# Reshaping a nanobody against a glycolipid-binding domain protein

The starting design was a 124-residue nanobody, modelled against a glycolipid-binding domain-containing protein from Phyllobacteriaceae. Nothing was measured in a lab: every structure and outcome here came from computation.

Target sequence: MPEDVKIIRWREWDGPGLEHLVLQERAGEVSADSVAVCSGQTPFAVRYRIACDVGWHARRVVVDMIGSGRTLVLAADGDGRWTRDGLPMPELDGIFDPDLTITPFTNTLPIRRLQLSAGQSAEITTAFIDFPALTVVANPQRYTCLEEGRRYLYESRASDFRRELEIDRNGLVVDYPDFWRRG

Starting nanobody, numbered sequentially rather than by an antibody scheme: QVQLQESGGGLVQAGGSLKLSCTASGLTSEINTMGWFRQIARKKREFVASILLENDRTNYLDSVKGRFIISRDDAKNTLYLQMNSLKPEDTAVYYCAASESYIIRGIVEVYPYWGQGTQVTVSS

This is the structural model for those sequences.
């Protein structure tokens, strides 16, 4: 059987940035390999890789800031214990999902893991990774399924930030208003 | 070393207006976002408004949309918050903040640089 390989591209909503993601699902394991080109006053580019297990629990996040030598490796043992670059990060205990601010891909992770029915919500905490500083913090969030397989409400619980996400059949973002669109 | 200094706070009656200023020094080209946060007594800081320095795109707390306007004067390195139709629930210490983040989400933890705050009090 051929591998389930998907190539997904996103554009920044109002800028020249873009992303190219290669997503592979093999024997229940998930591998994402992506390059994101990010705009700003000092533009940067990132290669990231995310490995998830069969339940869409993230097990490894590798980030490479292209051209700078700056990197980040987050690893999870599957029981909610995390390391950053080999050192324990107990502030992330019990977290299953990374949230990388340079991409809409990581919104797919809780959508696929939680399998919410229409009208259902879940409160989660993510390992929130912000760029270009590579800060990692625990960030409380809520996902609400508005229309199964189509529309989800993302809410940050650390603020009142909220956006309705449109996704495709694989849980991959089509529209993240004001931030990214498929293209 | 980014340094931020707020001014323009004070006492104002409900329905009134106030304009806050934040003078910034030491801004590097790595700073991409500035914003306003507020702290109501006995509560966590909450997001009010943010602006991307690249293109002046803004984001607002829902309860202040249409009443508050964030803006900046790049030549003076000054960020503003025009607050109109003020309500008693807007009473808070208002903080200016800056971040390297490209995301205008109102997440306190991604802002490493803060001013000392300025008190705004809205009376009935």

The binder's CDR3 lay across a patch rich in aromatics, including the target's F44, F128, F161, F179 and W180, and made polar contacts with the target's D99, D130, Y154 and Y176. CDR1 and CDR2 met the target loop from G40 to T42. The binder's R57 formed salt bridges with the target's D14 and D178, while its framework rested against the target's D160.

Each candidate was built on the best design so far, called the baseline, and compared with it. All changes were in the binder.

## 1. Y102L

We begin in CDR3, where Y102 lay against the target's C38 and F44. Compared with the baseline, Y102L produced about equivalent predicted binding.

Leucine kept the contact with the target's F44 and traded C38 for S39. Either bulky side chain could apparently cover this spot. Tyrosine stayed.

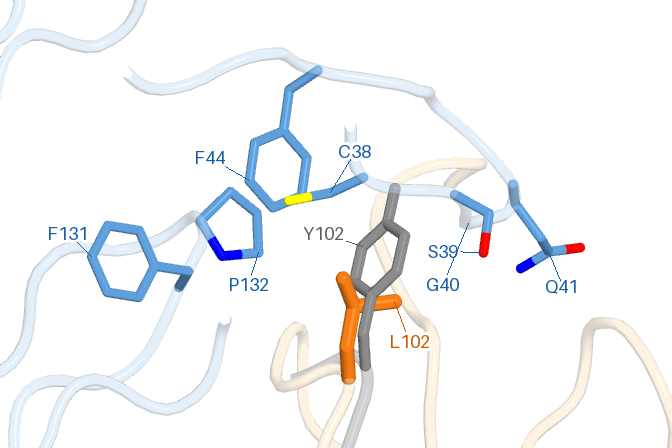
Y102L near the target's C38, S39 and F44, with the old side chain gray, the new one orange and target residues blue. These views use one predicted model apiece and draw its polar contacts as dashes; the text goes by what most predictions agree on, which may be fewer bonds.

## 2. I103Q

Next door, I103 nestled against the target's T101, F179 and W180. The binder was altered by I103Q, and its modelled grip tightened.

Glutamine packed against the target's T101 and F128. Elsewhere, the hydrogen bonds from the binder's S29 side chain to the target's T42, and from its R105 to the target's Y176, disappeared. A flexible, polar side chain may have suited the space beside that threonine, though the contacts alone did not explain the gain. I103Q entered the baseline.

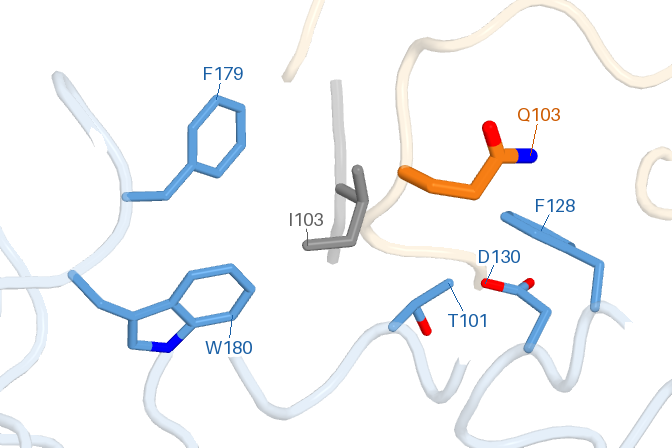
I103Q with the target's T101, F128, F179 and W180.

## 3. E54Y and E100V

This candidate carried two changes. E54, in CDR2, rested on the target's G40, while E100, in CDR3, only grazed the target's F131 and P132. With E54Y and E100V together, the binder was predicted to grip better.

Tyrosine spread over the target's S39 and G40, and valine settled on P132. A ring can lie flat over small residues, and valine suits proline's nonpolar surface. Shedding negative charge near an acidic site may also have helped. Neither change was tried alone, so the credit stayed shared, and both were kept.

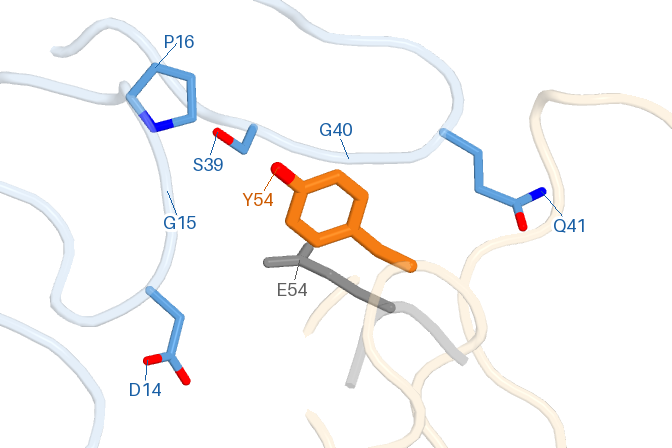
E54Y beside the target's S39, G40 and Q41.

## 4. E109D

Farther along CDR3, E109 leaned on the target's V137. With E109D in place, predicted binding fell.

Aspartate scarcely reached that valine. The charge was unchanged but the side chain was one carbon shorter, suggesting that glutamate's length supplied useful packing. E109 remained.

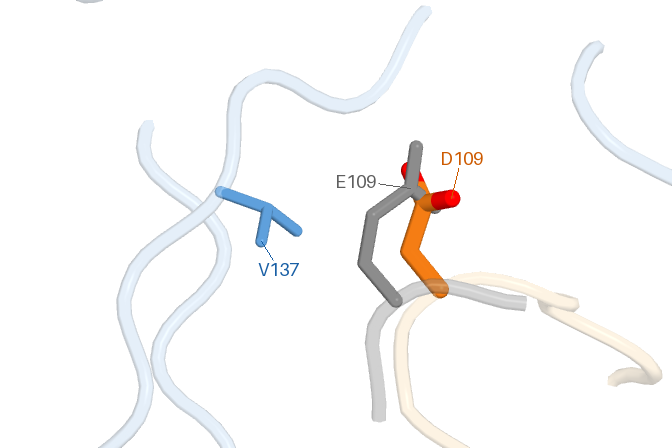
E109D next to the target's V137.

## 5. R105F

R105 formed a salt bridge with the target's D99, hydrogen-bonded to its Y154 and packed against its F128 and F161. The arginine's backbone also bonded to the target's S159. R105F came out as a predicted regression from the baseline.

Phenylalanine found plenty of packing, against the target's T101, F128, F161 and F179, but made none of the polar links. This aromatic pocket seemed to need a side chain that could also satisfy its polar groups. Arginine was retained.

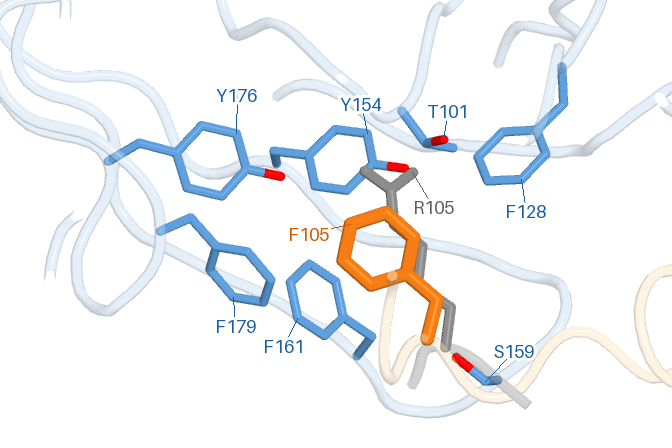
R105F among the target's T101, F128, Y154, F161 and F179.

## 6. N32L

Over in CDR1, N32 hydrogen-bonded to the backbone of the target's Q41. For N32L, the computed call was far worse.

The model could not place this candidate with confidence, so there were no reliable new contacts to read. Leucine's side chain cannot hydrogen-bond, and losing that anchor was a plausible cause, although an altered loop shape was possible too. The baseline kept N32.

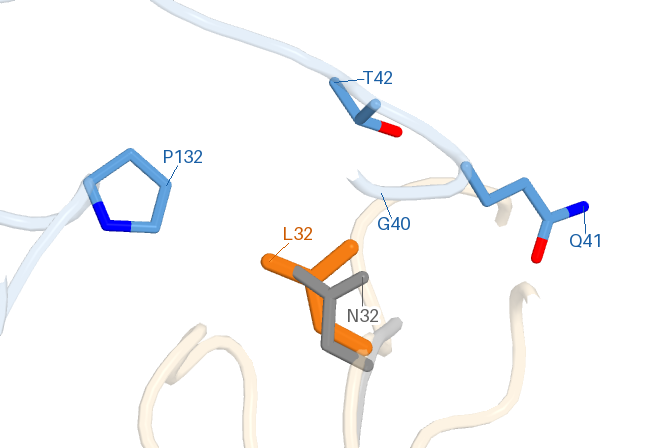
N32L with the target's G40, Q41, T42 and P132.

## 7. I107V

Back in CDR3, I107 sat against the target's F128. Relative to the baseline, I107V produced tighter predicted binding.

Valine held the same contact with one carbon fewer. Elsewhere, the binder's Y102 gained a hydrogen bond to the target's E12 and its N59 reached the target's F161, though its K65 came near the like-charged target residue R162. The smaller side chain may have let the loop seat more comfortably. I107V was carried forward.

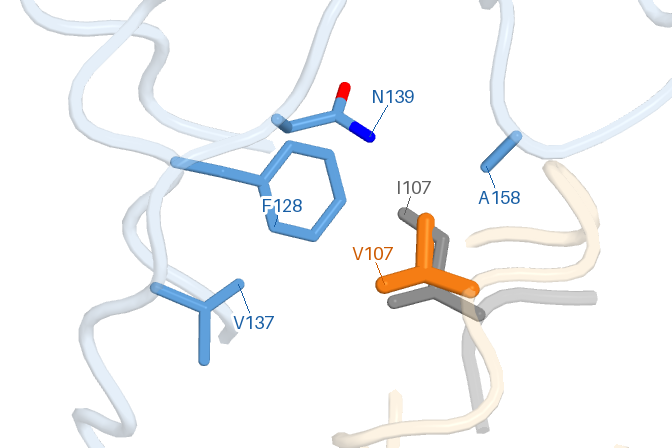
I107V near the target's F128, V137, N139 and A158.

## 8. G106L

G106 made only glancing contact with the target's A158 and S159. The binder was altered by G106L, and its modelled grip loosened sharply.

Leucine packed on the target's F161, and its backbone bonded to S159. But look at the rest of the binder: F47 left the target's S159, N59 left F161, and R57 lost its salt bridge to D178. A side chain here probably shifted the binder, or strained a turn that relied on glycine's flexibility. Glycine stayed.

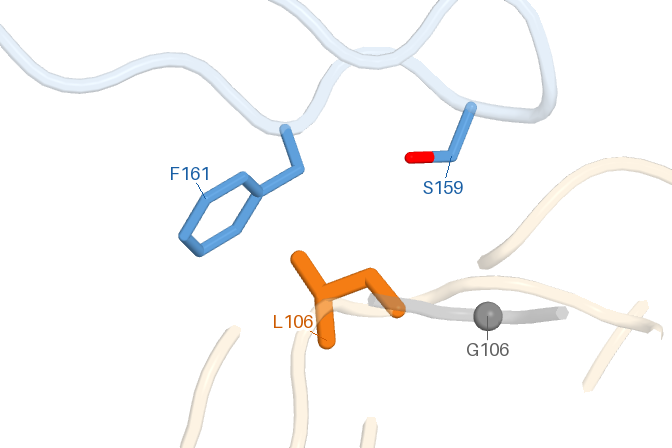
G106L beside the target's S159 and F161.

## 9. I31F

In CDR1, I31 merely brushed the target's Q41. With I31F, the binder was expected to grip about the same.

Phenylalanine made equally faint contact, although the binder's N55 picked up a hydrogen bond to the target's D14. This position seemed too peripheral for extra bulk to matter, and the change was not adopted.

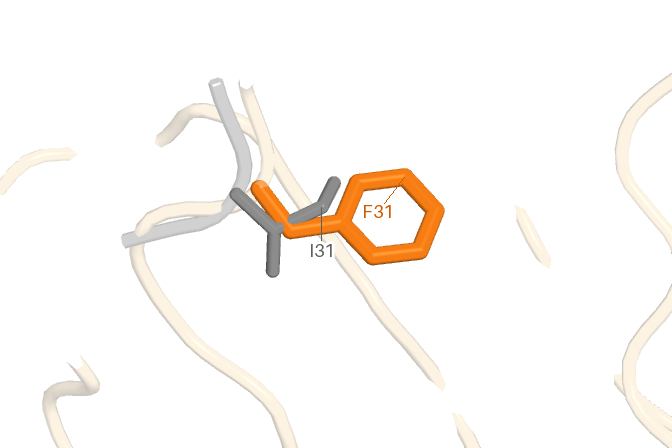
I31F, with no target residue close enough to be drawn.

## 10. R105Y

In the current baseline, R105 still bonded to the target's D99, Y154 and S159, and packed against its F128, Y154, S156 and F161. With R105Y in place, predicted binding fell.

Tyrosine touched the same target residues that phenylalanine had, and its hydroxyl restored none of the polar links. The binder's R57 also lost its salt bridge to the target's D178. Both rings apparently lacked arginine's combination of reach, charge and hydrogen bonding, so R105 remained.

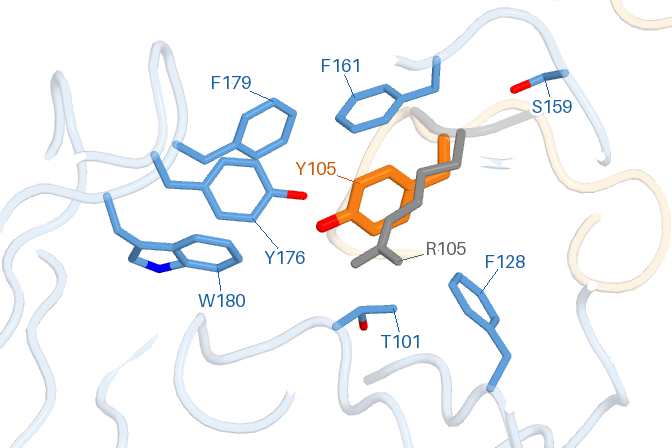
R105Y among the target's T101, F128, F161 and F179.

## 11. S101E

The binder's S101 hydrogen-bonded to the target's D130. S101E registered as a large predicted regression from the baseline.

Glutamate pressed against that aspartate, replacing the hydrogen bond with a meeting of negative charges. Repulsion, extra bulk and the missing bond could all have contributed. The change was discarded.

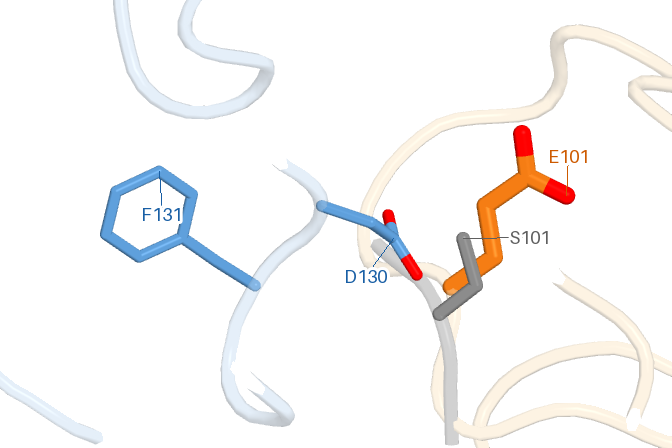
S101E with the target's D130 and F131.

## 12. S101L

The same serine, still bonded to the target's D130, was next exchanged for an uncharged residue. For S101L, the computed call was far worse.

Leucine lay against the aspartate without bonding to it, and the binder's Q103 shifted from the target's T101 and F128 toward F179 and W180. Repulsion could not explain this result. Both replacements were larger than serine and lacked its hydroxyl, pointing to a need for a small hydrogen-bond donor. S101 stayed.

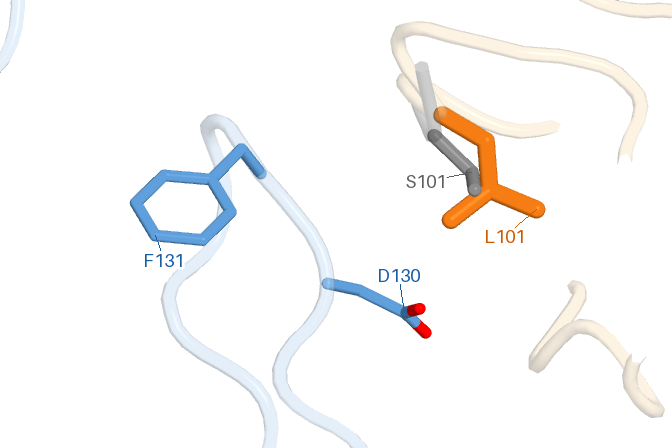
S101L with the target's D130 and F131.

## 13. G106N

We return to G106, lightly touching the target's A158 and S159. Against the baseline, G106N produced looser predicted binding.

Asparagine only skimmed the target's S159, D160 and F161, while the binder's F47, N59 and D62 lost their packing on that stretch. The penalty was milder than with leucine, but polar and nonpolar side chains had now both disturbed the framework contacts. That suggested little room here, and glycine was kept.

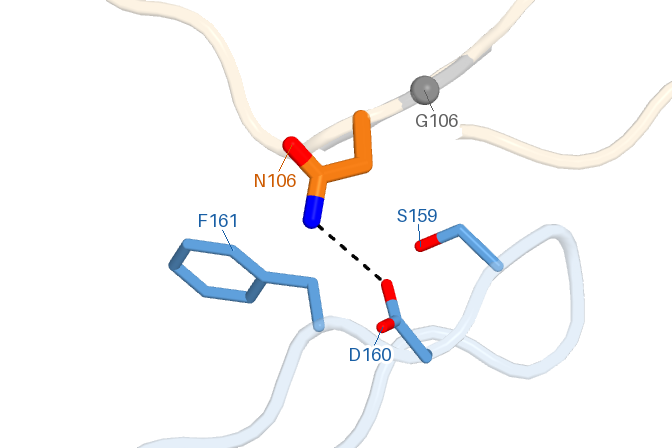
G106N alongside the target's S159, D160 and F161.

## 14. I104G

I104 packed against the target's F161 and F179. The binder was altered by I104G, and its modelled grip tightened.

Glycine made no lasting contact with the target. Elsewhere, the binder's N32 and Y54 gained packing on the target's Q41, and its L61 on D160, while its R57 lost the salt bridge to D178 and its Q103 left F128. The binder's K65 also moved away from the target's R162. These mixed shifts gave no clear explanation, but a more flexible CDR3 may have let the whole binder settle. I104G joined the baseline.

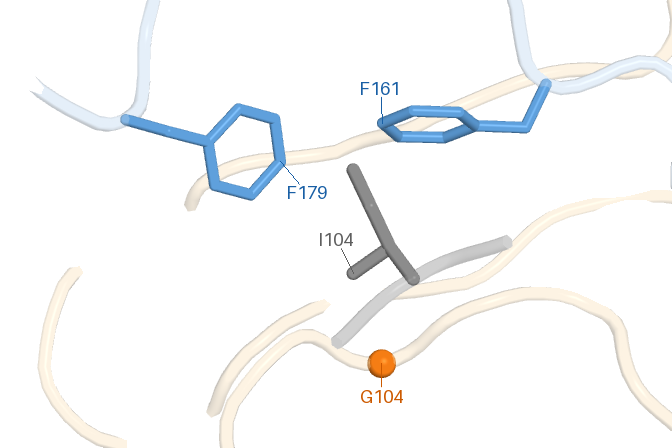
I104G near the target's F161 and F179.

## 15. V107H

V107 rested on the target's F128. With V107H, the binder was predicted to grip worse.

Histidine kept that contact, reached the target's A158 and N139, and hydrogen-bonded to N139. Yet the binder's R105 lost packing on the target's Y154, and its Y54 on Q41. As the comparison with isoleucine had suggested, a compact side chain seemed to let the rest of the interface fit better. Valine stayed.

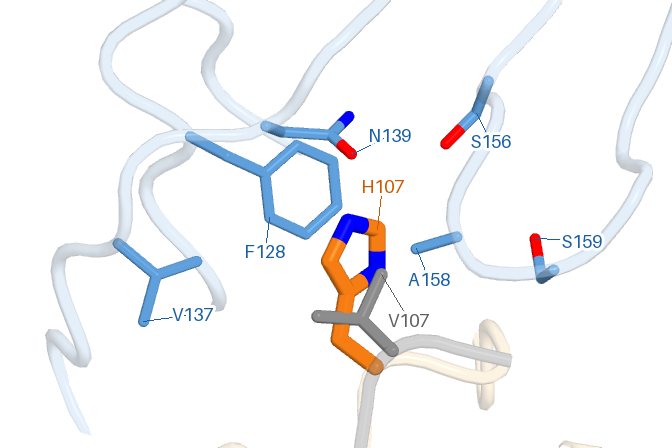
V107H with the target's F128, N139 and A158.

## The best design

The best design was candidate 14, carrying E54Y, E100V, I103Q, I104G and I107V. It was predicted to bind far better than the start, with a confidently modelled interface.

Final sequence: QVQLQESGGGLVQAGGSLKLSCTASGLTSEINTMGWFRQIARKKREFVASILLYNDRTNYLDSVKGRFIISRDDAKNTLYLQMNSLKPEDTAVYYCAASVSYQGRGVVEVYPYWGQGTQVTVSS

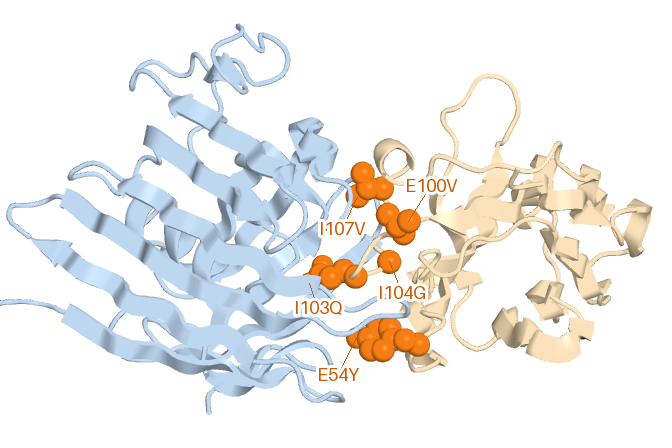
The final complex, with the target pale blue, the binder pale orange and the side chains that differ from the start shown as orange spheres.

## What this target wants from a binder

The predictions favored a CDR3 with well-placed polar groups and limited bulk. Binder position 101 wanted a small hydrogen-bond donor for the target's D130. Position 105 preferred arginine, packed among the target's aromatics and bonded to Y154, although its salt bridge to D99 was absent from the final model. Glutamine suited position 103, where it ended up bonded to the backbone of the target's T101. Glycine was favored at binder positions 104 and 106, valine at 107 against the target's F128, and glutamate's reach at 109 toward V137. Position 102 accepted tyrosine or leucine against the target's F44.

At the target's S39 to Q41 loop, the models favored keeping the binder's N32 as a hydrogen-bond partner. The binder's Y54 over that loop and V100 on the target's P132 were supported only as a pair.

The things to avoid, by these predictions, were leucine at binder position 32, bulk or negative charge at 101, aromatic substitutes at 105, added side chains at 106, larger residues at 107 and a shorter acid at 109. Extra local contacts repeatedly came with weaker predicted binding when contacts elsewhere were lost.